Biochemist: What can a binder do with a tryptophan that sits in a target's loop, with a valine just before it and a lysine just after? That is the feature I notice first on this bacterial protein, which contains a DUF427 domain. The binder is a nanobody, and both chains are numbered sequentially along the sequences shown.

Target: MPRAIWNGRVIAESDDTVVVEGNHYFPRDAVRSEYLRASEKHTICVWKGRASYFSLQAEDERAEDAAWFYPKPFRPAARIGGRVAFGSGITIGE

Starting nanobody: QVQLQESGGGLVQAGGSLRLSCAASGRFDLVKDMGWFRQAPGTEREFVAAIVLSSLNTYYADSVKGRFTISIDKAKNTVYLQMNSLKPEDTAVYYCAAEVRLGVNDFANYWGQGTQVTVSS

Predicted structure:
Amino acid sequence: MPRAIWNGRVIAESDDTVVVEGNHYFPRDAVRSEYLRASEKHTICVWKGRASYFSLQAEDERAEDAAWFYPKPFRPAARIGGRVAFGSGITIGE
Amino acid sequence: QVQLQESGGGLVQAGGSLRLSCAASGRFDLVKDMGWFRQAPGTEREFVAAIVLSSLNTYYADSVKGRFTISIDKAKNTVYLQMNSLKPEDTAVYYCAAEVRLGVNDFANYWGQGTQVTVSS
Repeated sequence: MPRAIWNGRVIAESDDTVVVEGNHYFPRDAVRSEYLRASEKHTICVWKGRASYFSLQAEDERAEDAAWFYPKPFRPAARIGGRVAFGSGITIGE
Repeated sequence: QVQLQESGGGLVQAGGSLRLSCAASGRFDLVKDMGWFRQAPGTEREFVAAIVLSSLNTYYADSVKGRFTISIDKAKNTVYLQMNSLKPEDTAVYYCAAEVRLGVNDFANYWGQGTQVTVSS
């Protein structure tokens, strides 16, 4: 079962991830919302669409813009729509 | 850090063909993906086609699949869009875009200025 681990914390866990370009995309409801903080950052992937971001926060630890999702992906990436992936400082374990 | 210049637009009859080029300069070694978008007046810019440079995987919007082909000449840092069986609905300004890797999961986007494609009926 894939788990996203940040500073020793399991922040997401699901057997229902989609792997795209080596990133695990977790169902939104598998992500522990207490760690998420709003971000205004957006990027555009030329084939996935416009990404929106979360920062991660726990107590006095913070990872800026360390999670992303595609709320309205382009058609080739439809299967990751609304799912959350994690970046720098987050490891995926089984 | 990456400059993109489109060329190859113009006026063409329905059923005709055009080939667009997008020459990239600057830090091409950092480019992850390149693609084409288009925008008709009064609409949002829409995805057309993309290529992932490391794998050469290609992606297309449903409306162009089977008619358009994206390709790359890495020696020339140039991406192409071959547009066949053109329809009046393909009329738009076509933009080249690049996604550049700045670090682990840190990306920036660069856009060309666009080239007009007009398909007459």

How do the two meet at the outset?

Structural biologist: One caution first: all the structures are computed, and "ahead" or "behind" reflects how a structure prediction model scores each variant's interface, not a measurement. In the starting model, the target's Trp47 meets three binder residues: Phe47, Ala50 and Tyr59. Phe47 and Ala50 also touch the target's Val46, as do Phe37 and Asp33. Around that greasy centre, the binder's Lys32 pairs with the target's Glu21, and its Asp62 with Arg75. In the third loop (CDR3), Glu99 lies against Cys45, Asn105 against Trp68 and Gly87, and Asn109 against Ile44, whose backbone it also hydrogen-bonds.

Biochemist: Trial 1 works in the second loop (CDR2), with threonine in place of Val52 and glycine in place of Leu56. Val52 only grazes the target's Glu21 and Trp47, and Leu56 has no steady contact. What happens?

Structural biologist: The variant comes out level with the start in the prediction, so the start remains the current lead. Thr52 still grazes Trp47, and Gly56 touches nothing. Neither position had much contact to lose, which probably explains the flat result.

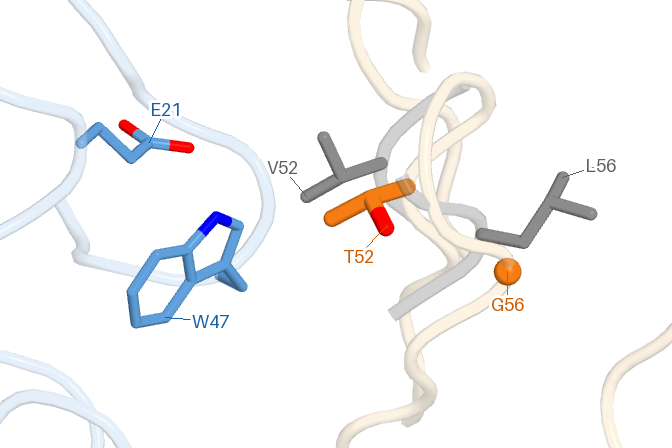
Close-up of threonine in place of Val52 and glycine in place of Leu56, with old side chains gray, new ones orange, and the target's Glu21 and Trp47 blue. These views use one predicted model apiece and draw its polar contacts as dashes; a bond that most other predictions lack is treated as absent in the text.

Biochemist: Trial 2 makes three swaps: lysine in place of Asn57, tyrosine in place of Val104 and tyrosine in place of Ala108. Of the old residues, only Val104 comes near the target, brushing Ser88.

Structural biologist: This one comes out ahead in the prediction, and all three swaps carry forward in the new current lead. Tyr104 now lies against the target's Trp68, Gly87 and Ser88, while Lys57 and Tyr108 have no steady contact. Asn105 gains backbone hydrogen bonds to Thr43 and Tyr53, and Glu99 gains one to the backbone of Val46. The large aromatic ring at 104 is the likeliest contributor, though the trial doesn't isolate it.

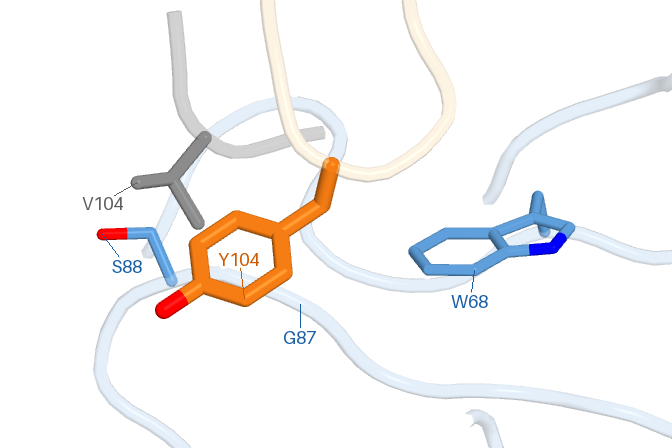
Close-up of tyrosine in place of Val104, near the target's Trp68, Gly87 and Ser88.

Biochemist: Trial 3 puts threonine in place of Ser55, which has no steady contact, and valine in place of Asn109, which both touches Ile44 and hydrogen-bonds its backbone.

Structural biologist: The pair comes out behind, so the current lead stands. Val109 still touches Ile44 but has lost the hydrogen bond, as expected of a side chain with no polar group. Nearby, Tyr104 loses Trp68, and Asn105 exchanges its backbone bond to Thr43 for one to Lys41 and loses its bond to Tyr70.

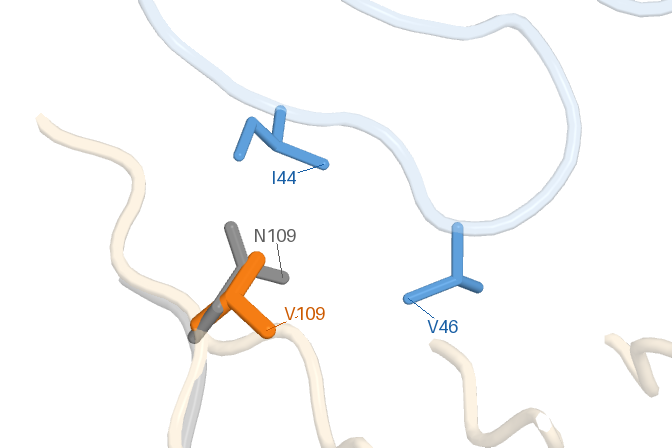
Close-up of valine in place of Asn109, with the target's Ile44 and Val46.

Biochemist: Trial 4 brings back threonine in place of Val52, now with tryptophan in place of Arg101. Val52 still grazes Trp47, and Arg101 touches nothing steadily.

Structural biologist: It comes out ahead, and both swaps join the current lead. The contacts don't explain why. Thr52 still only grazes Trp47, and Trp101 has no steady partner. Glu99 gains contact with Val46, but Asp33 loses Val46 and the binder's Phe47 loses the target's Trp47.

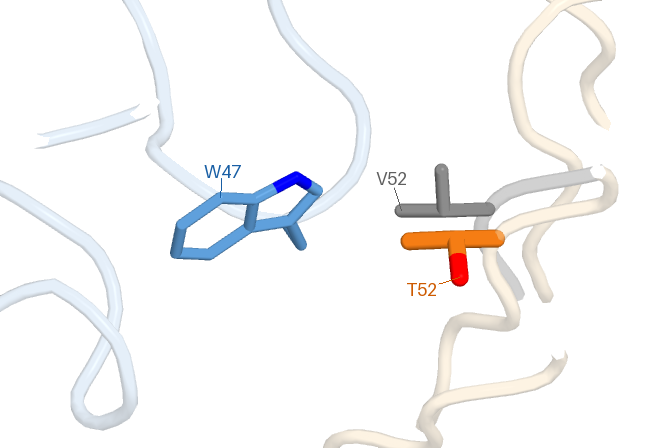
Close-up of threonine in place of Val52, beside the target's Trp47.

Biochemist: Trial 5 goes to the heart of the contact: valine in place of Ala50, alanine in place of Tyr104 and tryptophan in place of Asn109. Ala50 sits on Val46 and Trp47, Tyr104 on Trp68, Gly87 and Ser88, and Asn109 on Ile44 with its hydrogen bond.

Structural biologist: The variant falls far behind in the prediction, and the current lead is unchanged. The model can't settle on how the two proteins dock, so there are no new contacts to trust. Alanine gives up the ring at 104, and tryptophan is far bulkier than asparagine at 109. Either could plausibly hurt, but three swaps at once hide the culprit.

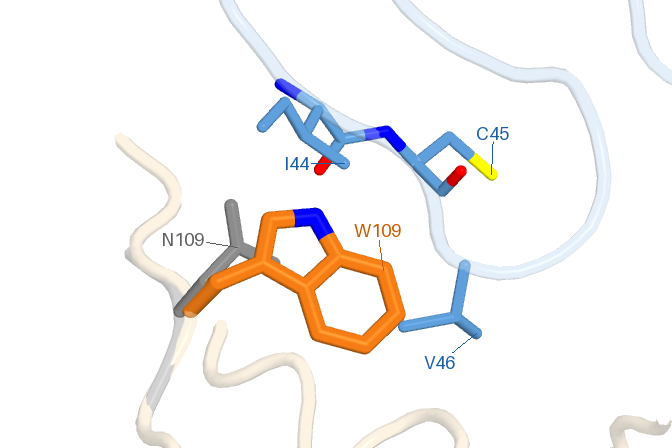
Close-up of tryptophan in place of Asn109, laid onto the earlier design's pose, with the target's Ile44, Cys45 and Val46.

Biochemist: Trial 6 combines threonine in place of Ser55, tyrosine in place of Phe107 and threonine in place of Asn109. Phe107 rests on Cys45, Asn109 has its two-part hold on Ile44, and Ser55 is free of the target.

Structural biologist: It comes out behind, and nothing carries forward. Thr109 keeps the hydrogen bond to Ile44's backbone but loses the contact with the residue itself, the reverse of what valine did there. Tyr107 still rests on Cys45. Threonine's smaller side chain may fill the spot at 109 less well, though the swaps aren't separated.

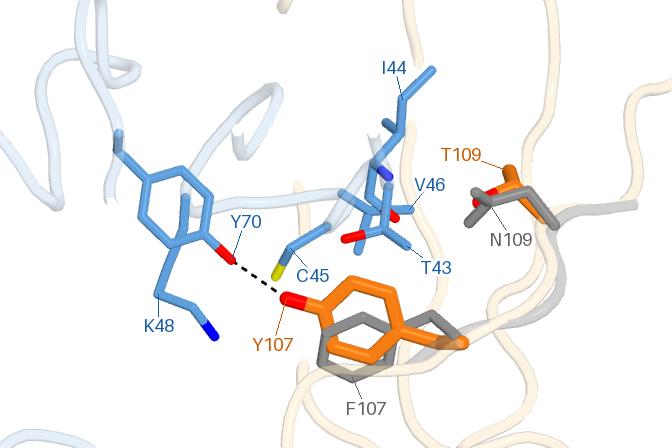
Close-up of tyrosine in place of Phe107 and threonine in place of Asn109, near the target's Ile44, Cys45 and Lys48.

Biochemist: Trial 7 is gentler: isoleucine in place of Val31, threonine in place of Ser55 and isoleucine in place of Leu102. None of the three old residues has a steady contact.

Structural biologist: The prediction puts it level with the current lead, which stays put. The new residues don't reach the target either, although Asp33 regains Val46. These are small changes away from the contact, so little movement is unsurprising.

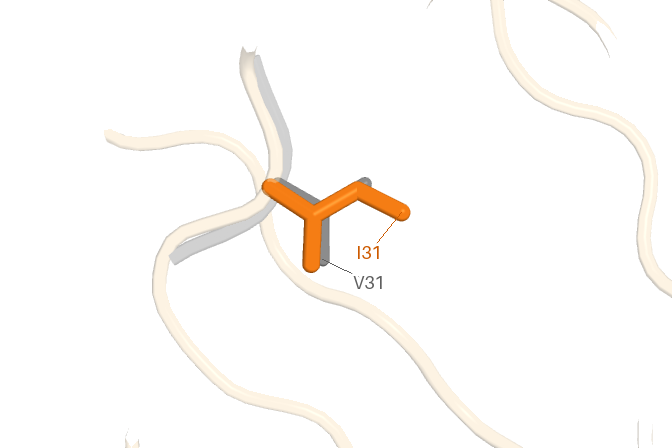
Close-up of isoleucine in place of Val31, with no target residue close enough to be drawn.

Biochemist: Trial 8 sets leucine in place of Asn105, tyrosine in place of Phe107 and aspartate in place of Asn109. Asn105 is busy: its backbone bonds to Thr43 and Tyr53, and it also hydrogen-bonds Tyr53, Trp68 and Tyr70 while resting on Trp68. Phe107 and Asn109 are still on Cys45 and Ile44.

Structural biologist: That drops far behind, and the current lead holds. No reliable docking emerges, so the new contacts can't be read. Leucine can't make side-chain hydrogen bonds, a likely handicap at 105, but the aspartate at 109 may be as much to blame.

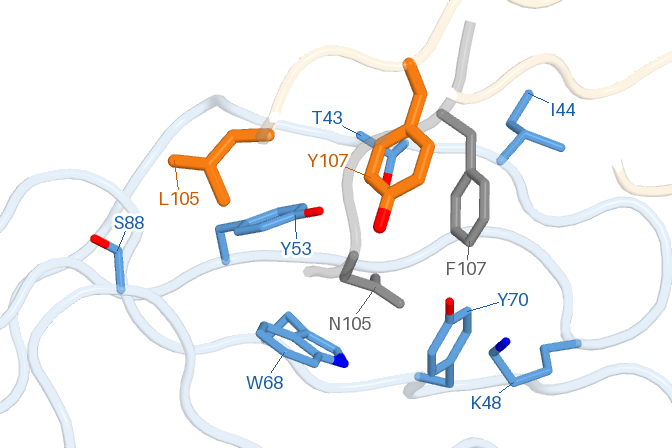
Close-up of leucine in place of Asn105 and tyrosine in place of Phe107, laid onto the earlier design's pose, with the target's Thr43, Tyr53, Trp68 and Tyr70 among the residues drawn.

Biochemist: Trial 9 keeps only two of the gentle swaps, isoleucine in place of Val31 and isoleucine in place of Leu102, both away from the target.

Structural biologist: Level again, with no change to the current lead. Neither isoleucine makes a steady contact, and each is close in size and character to the residue it replaces.

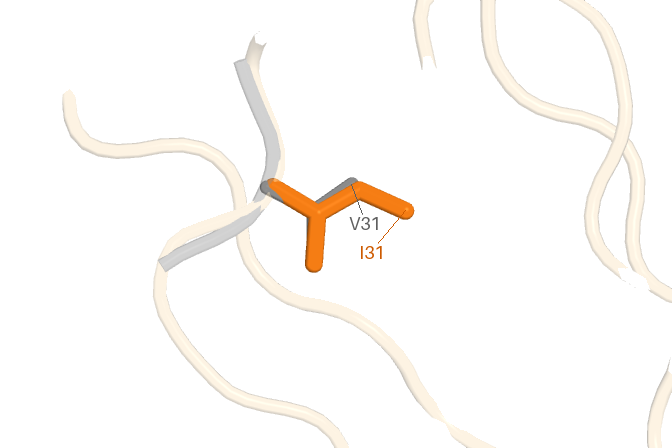
Close-up of isoleucine in place of Val31, with no target residue near enough to appear.

Biochemist: Trial 10 has leucine in place of Tyr59, which lies against Trp47 and Pro76, and threonine in place of Asn105, with its network around Thr43, Tyr53, Trp68 and Tyr70.

Structural biologist: It comes out far behind, leaving the current lead in place. The docking is too uncertain to list contacts. Leucine lacks tyrosine's aromatic ring and threonine lacks asparagine's amide, so either loss could matter.

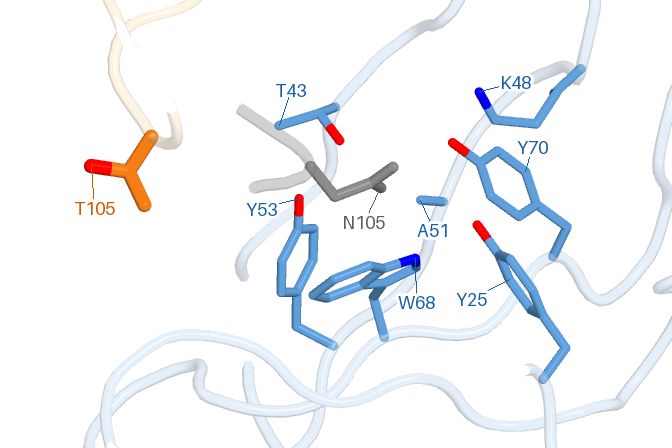
Close-up of threonine in place of Asn105, laid onto the earlier design's pose, with the target's Thr43, Tyr53, Trp68 and Tyr70 among the residues drawn.

Biochemist: Trial 11 tests tyrosine in place of Lys32, leucine in place of Tyr59 and threonine in place of Tyr104. That touches the salt bridge to Glu21, the contact with Trp47 and Pro76, and the one with Trp68, Gly87 and Ser88.

Structural biologist: Far behind once more, and the current lead survives. The model finds no dependable arrangement. Tyrosine has no positive charge to offer Glu21, and two aromatic rings are gone, but the shares of blame can't be divided.

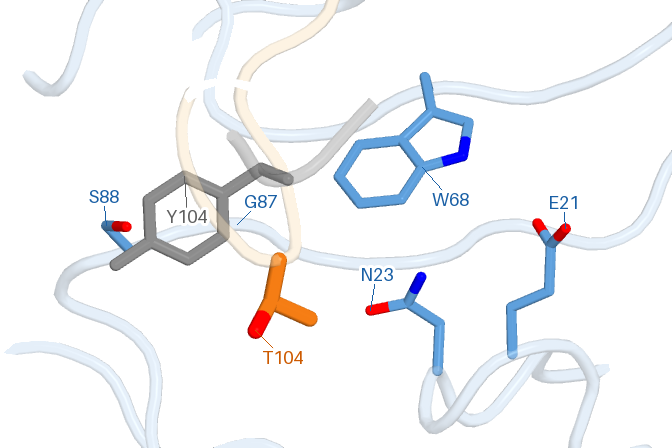
Close-up of threonine in place of Tyr104, with the target's Trp68, Gly87 and Ser88 among the residues drawn.

Biochemist: Trial 12 tries leucine in place of Ala50, phenylalanine in place of Tyr104 and serine in place of Asn105. Ala50 still sits on Val46 and Trp47, and the other two keep the contacts we've described.

Structural biologist: This also lands far behind, so nothing is adopted. With the docking unresolved, there are no contacts to compare. Phenylalanine keeps the ring at 104, so the larger residue at 50 or the lost amide at 105 may weigh more, but that is a guess.

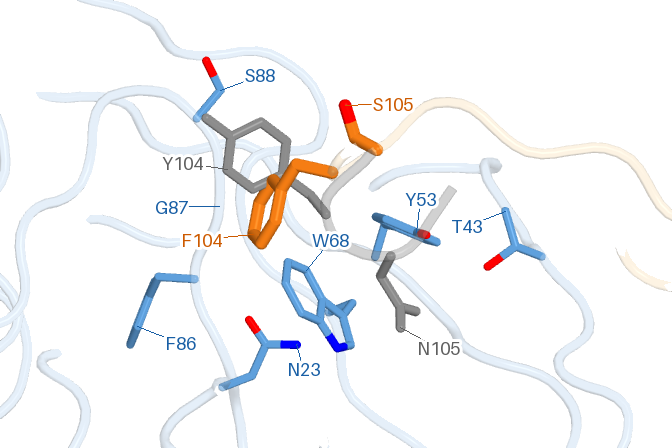
Close-up of serine in place of Asn105 and phenylalanine in place of Tyr104, laid onto the earlier design's pose, with the target's Thr43, Tyr53, Trp68 and Gly87 among the residues drawn.

Biochemist: Trial 13 puts tyrosine in place of Ala50 and aspartate in place of Glu99. Glu99 touches Cys45 and Val46 and hydrogen-bonds Val46's backbone.

Structural biologist: The prediction places it far behind, and the current lead stays. Here the contacts are readable. Asp99 keeps everything Glu99 had, while Tyr50 meets Trp47 and Pro76 but loses Val46. The binder's Phe47 also loses Val46, and Tyr59 loses Trp47. Tyrosine's bulk at 50 probably disturbs its neighbours.

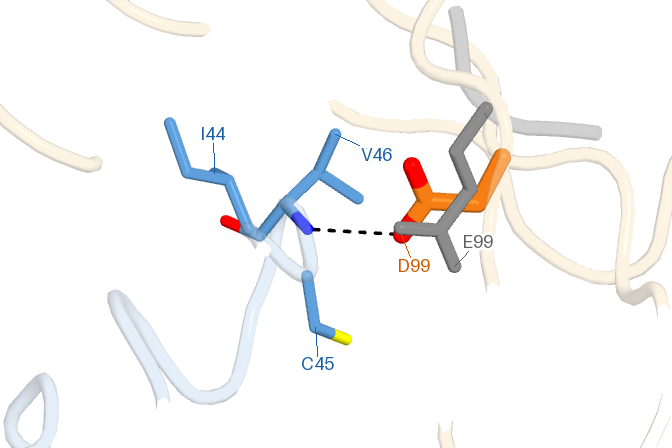
Close-up of aspartate in place of Glu99, with the target's Ile44, Cys45 and Val46.

Biochemist: Trial 14 returns to that corner with threonine in place of Ala50 and isoleucine in place of Tyr59. The old pair covers Val46, Trp47 and Pro76.

Structural biologist: Far behind, with the current lead untouched. Ile59 still reaches Trp47 and Pro76, but Thr50 keeps only Trp47. Phe47 loses Val46, and Asn109 loses its contact with Ile44. Threonine is larger and more polar than alanine, which may suit this greasy patch poorly, though the lost ring at 59 could contribute.

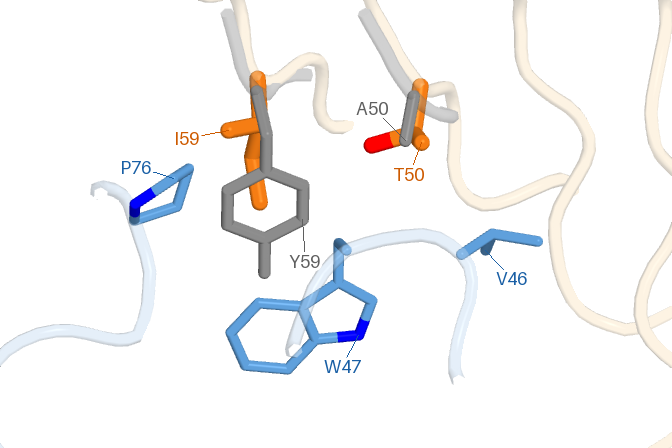
Close-up of isoleucine in place of Tyr59 and threonine in place of Ala50, with the target's Val46, Trp47 and Pro76.

Biochemist: Trial 15 gathers isoleucine in place of Val31, threonine in place of Ser55 and glycine in place of Leu56. None of the old residues holds the target.

Structural biologist: It comes out ahead, and all three swaps enter the current lead. The new residues make no steady contact themselves. Asp33 regains Val46 and the binder's Phe47 regains Trp47, but the contacts don't show how the swaps bring this about, or which one matters.

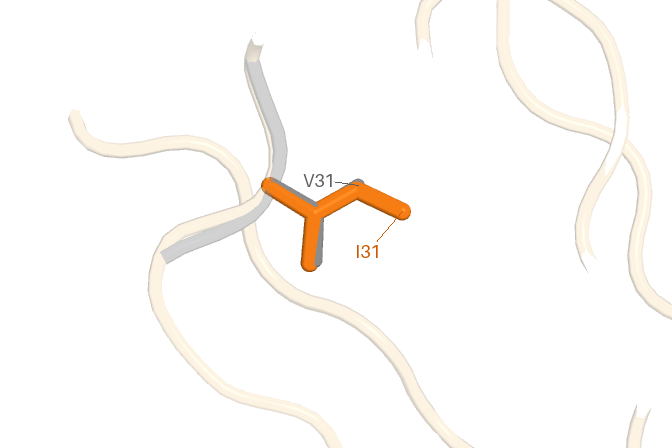
Close-up of isoleucine in place of Val31, where no target residue is close enough to be drawn.

Biochemist: Trial 16 makes three swaps: tyrosine in place of Asp33, tryptophan in place of Asn105 and threonine in place of Asp106. Asp33 touches Val46 but sits near the like-charged Glu21. Asn105 keeps its network and now touches Tyr70 too, and Asp106 forms a salt bridge with Lys41.

Structural biologist: It falls far behind, so the current lead remains. The model offers no trustworthy docking. Threonine can't supply the negative charge that pairs with Lys41, and tryptophan is much larger than asparagine, but the effects remain tangled.

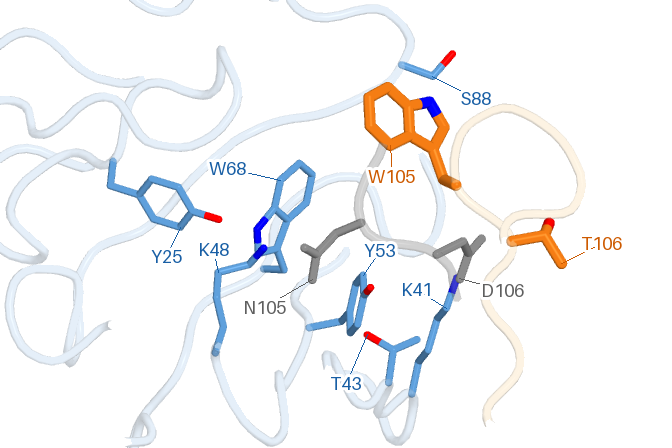
Close-up of tryptophan in place of Asn105 and threonine in place of Asp106, laid onto the earlier design's pose, with the target's Lys41, Thr43, Tyr53 and Trp68 among the residues drawn.

Biochemist: Trial 17 pairs aspartate in place of Glu99 with tyrosine in place of Phe107. Glu99 holds Val46's backbone and touches Cys45 and Val46, and Phe107 rests on Cys45.

Structural biologist: The pair comes out ahead, and both swaps are kept. Tyr107 stays on Cys45, adds Ile44, and hydrogen-bonds Glu21 and Lys48. Asp99 keeps its bond to Val46's backbone but gives up Cys45. Asn105 gains a bond to Lys48, while Phe47 loses Trp47. Tyrosine's hydroxyl adds polarity that phenylalanine lacks, which fits the charged neighbours, though the share due to Asp99 is unknown.

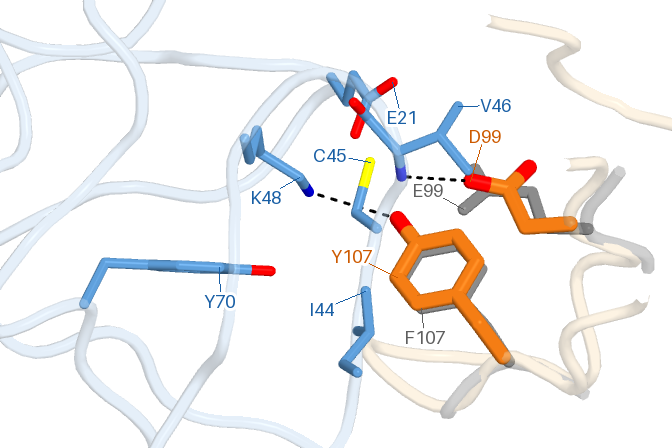
Close-up of tyrosine in place of Phe107 and aspartate in place of Glu99, near the target's Glu21, Cys45, Val46 and Lys48.

Biochemist: So which design finishes on top?

Structural biologist: The one from trial 17, carrying every swap kept along the way. It comes out far ahead of the start in the prediction, with a confidently modelled interface. Whether it really binds is unknown.

Final nanobody: QVQLQESGGGLVQAGGSLRLSCAASGRFDLIKDMGWFRQAPGTEREFVAAITLSTGKTYYADSVKGRFTISIDKAKNTVYLQMNSLKPEDTAVYYCAADVWLGYNDYYNYWGQGTQVTVSS

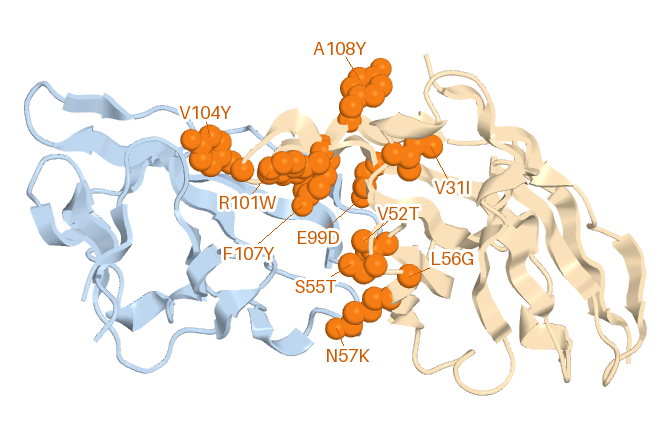
The whole final complex, with the target pale blue, the binder pale orange, and the side chains that differ from the start shown as orange spheres.

Biochemist: What does this target want from a binder, then?

Structural biologist: Around Val46 and Trp47, the predictions favor a small residue at 50 and an aromatic one at 59. Valine, leucine, tyrosine and threonine at 50 all came out far behind, as did leucine and isoleucine at 59, though always in company. The clearest hint is tyrosine at 50, because its partner, aspartate at 99, later sat in a variant that came out ahead.

Biochemist: And the third loop?

Structural biologist: Keep asparagine at 105 and 109. At 105, leucine, threonine, serine and tryptophan all fell far behind in mixed trials. At 109, valine kept the contact with Ile44 and threonine kept the hydrogen bond, yet both variants came out behind, so asparagine's ability to do both seems valuable. Tyrosine is favored at 104, against Trp68 and Gly87, and at 107, between Glu21 and Lys48. The one at 107 only came out ahead when Asn109 was left alone. Aspartate works at 99 alongside it.

Biochemist: What about charge?

Structural biologist: Match it: a positive residue at 32 for Glu21, and negative ones at 62 for Arg75 and 106 for Lys41. Swaps at 32 and 106 were only tried in mixed variants that fell far behind, and 62 was never varied, so that advice rests mostly on the modelled contacts. Avoid bulk at 50, losing the ring at 59, and trading away either asparagine. Positions off the interface, such as 31, 55, 56 and 101, tolerate change and sometimes accompany a gain, but the contacts don't say why.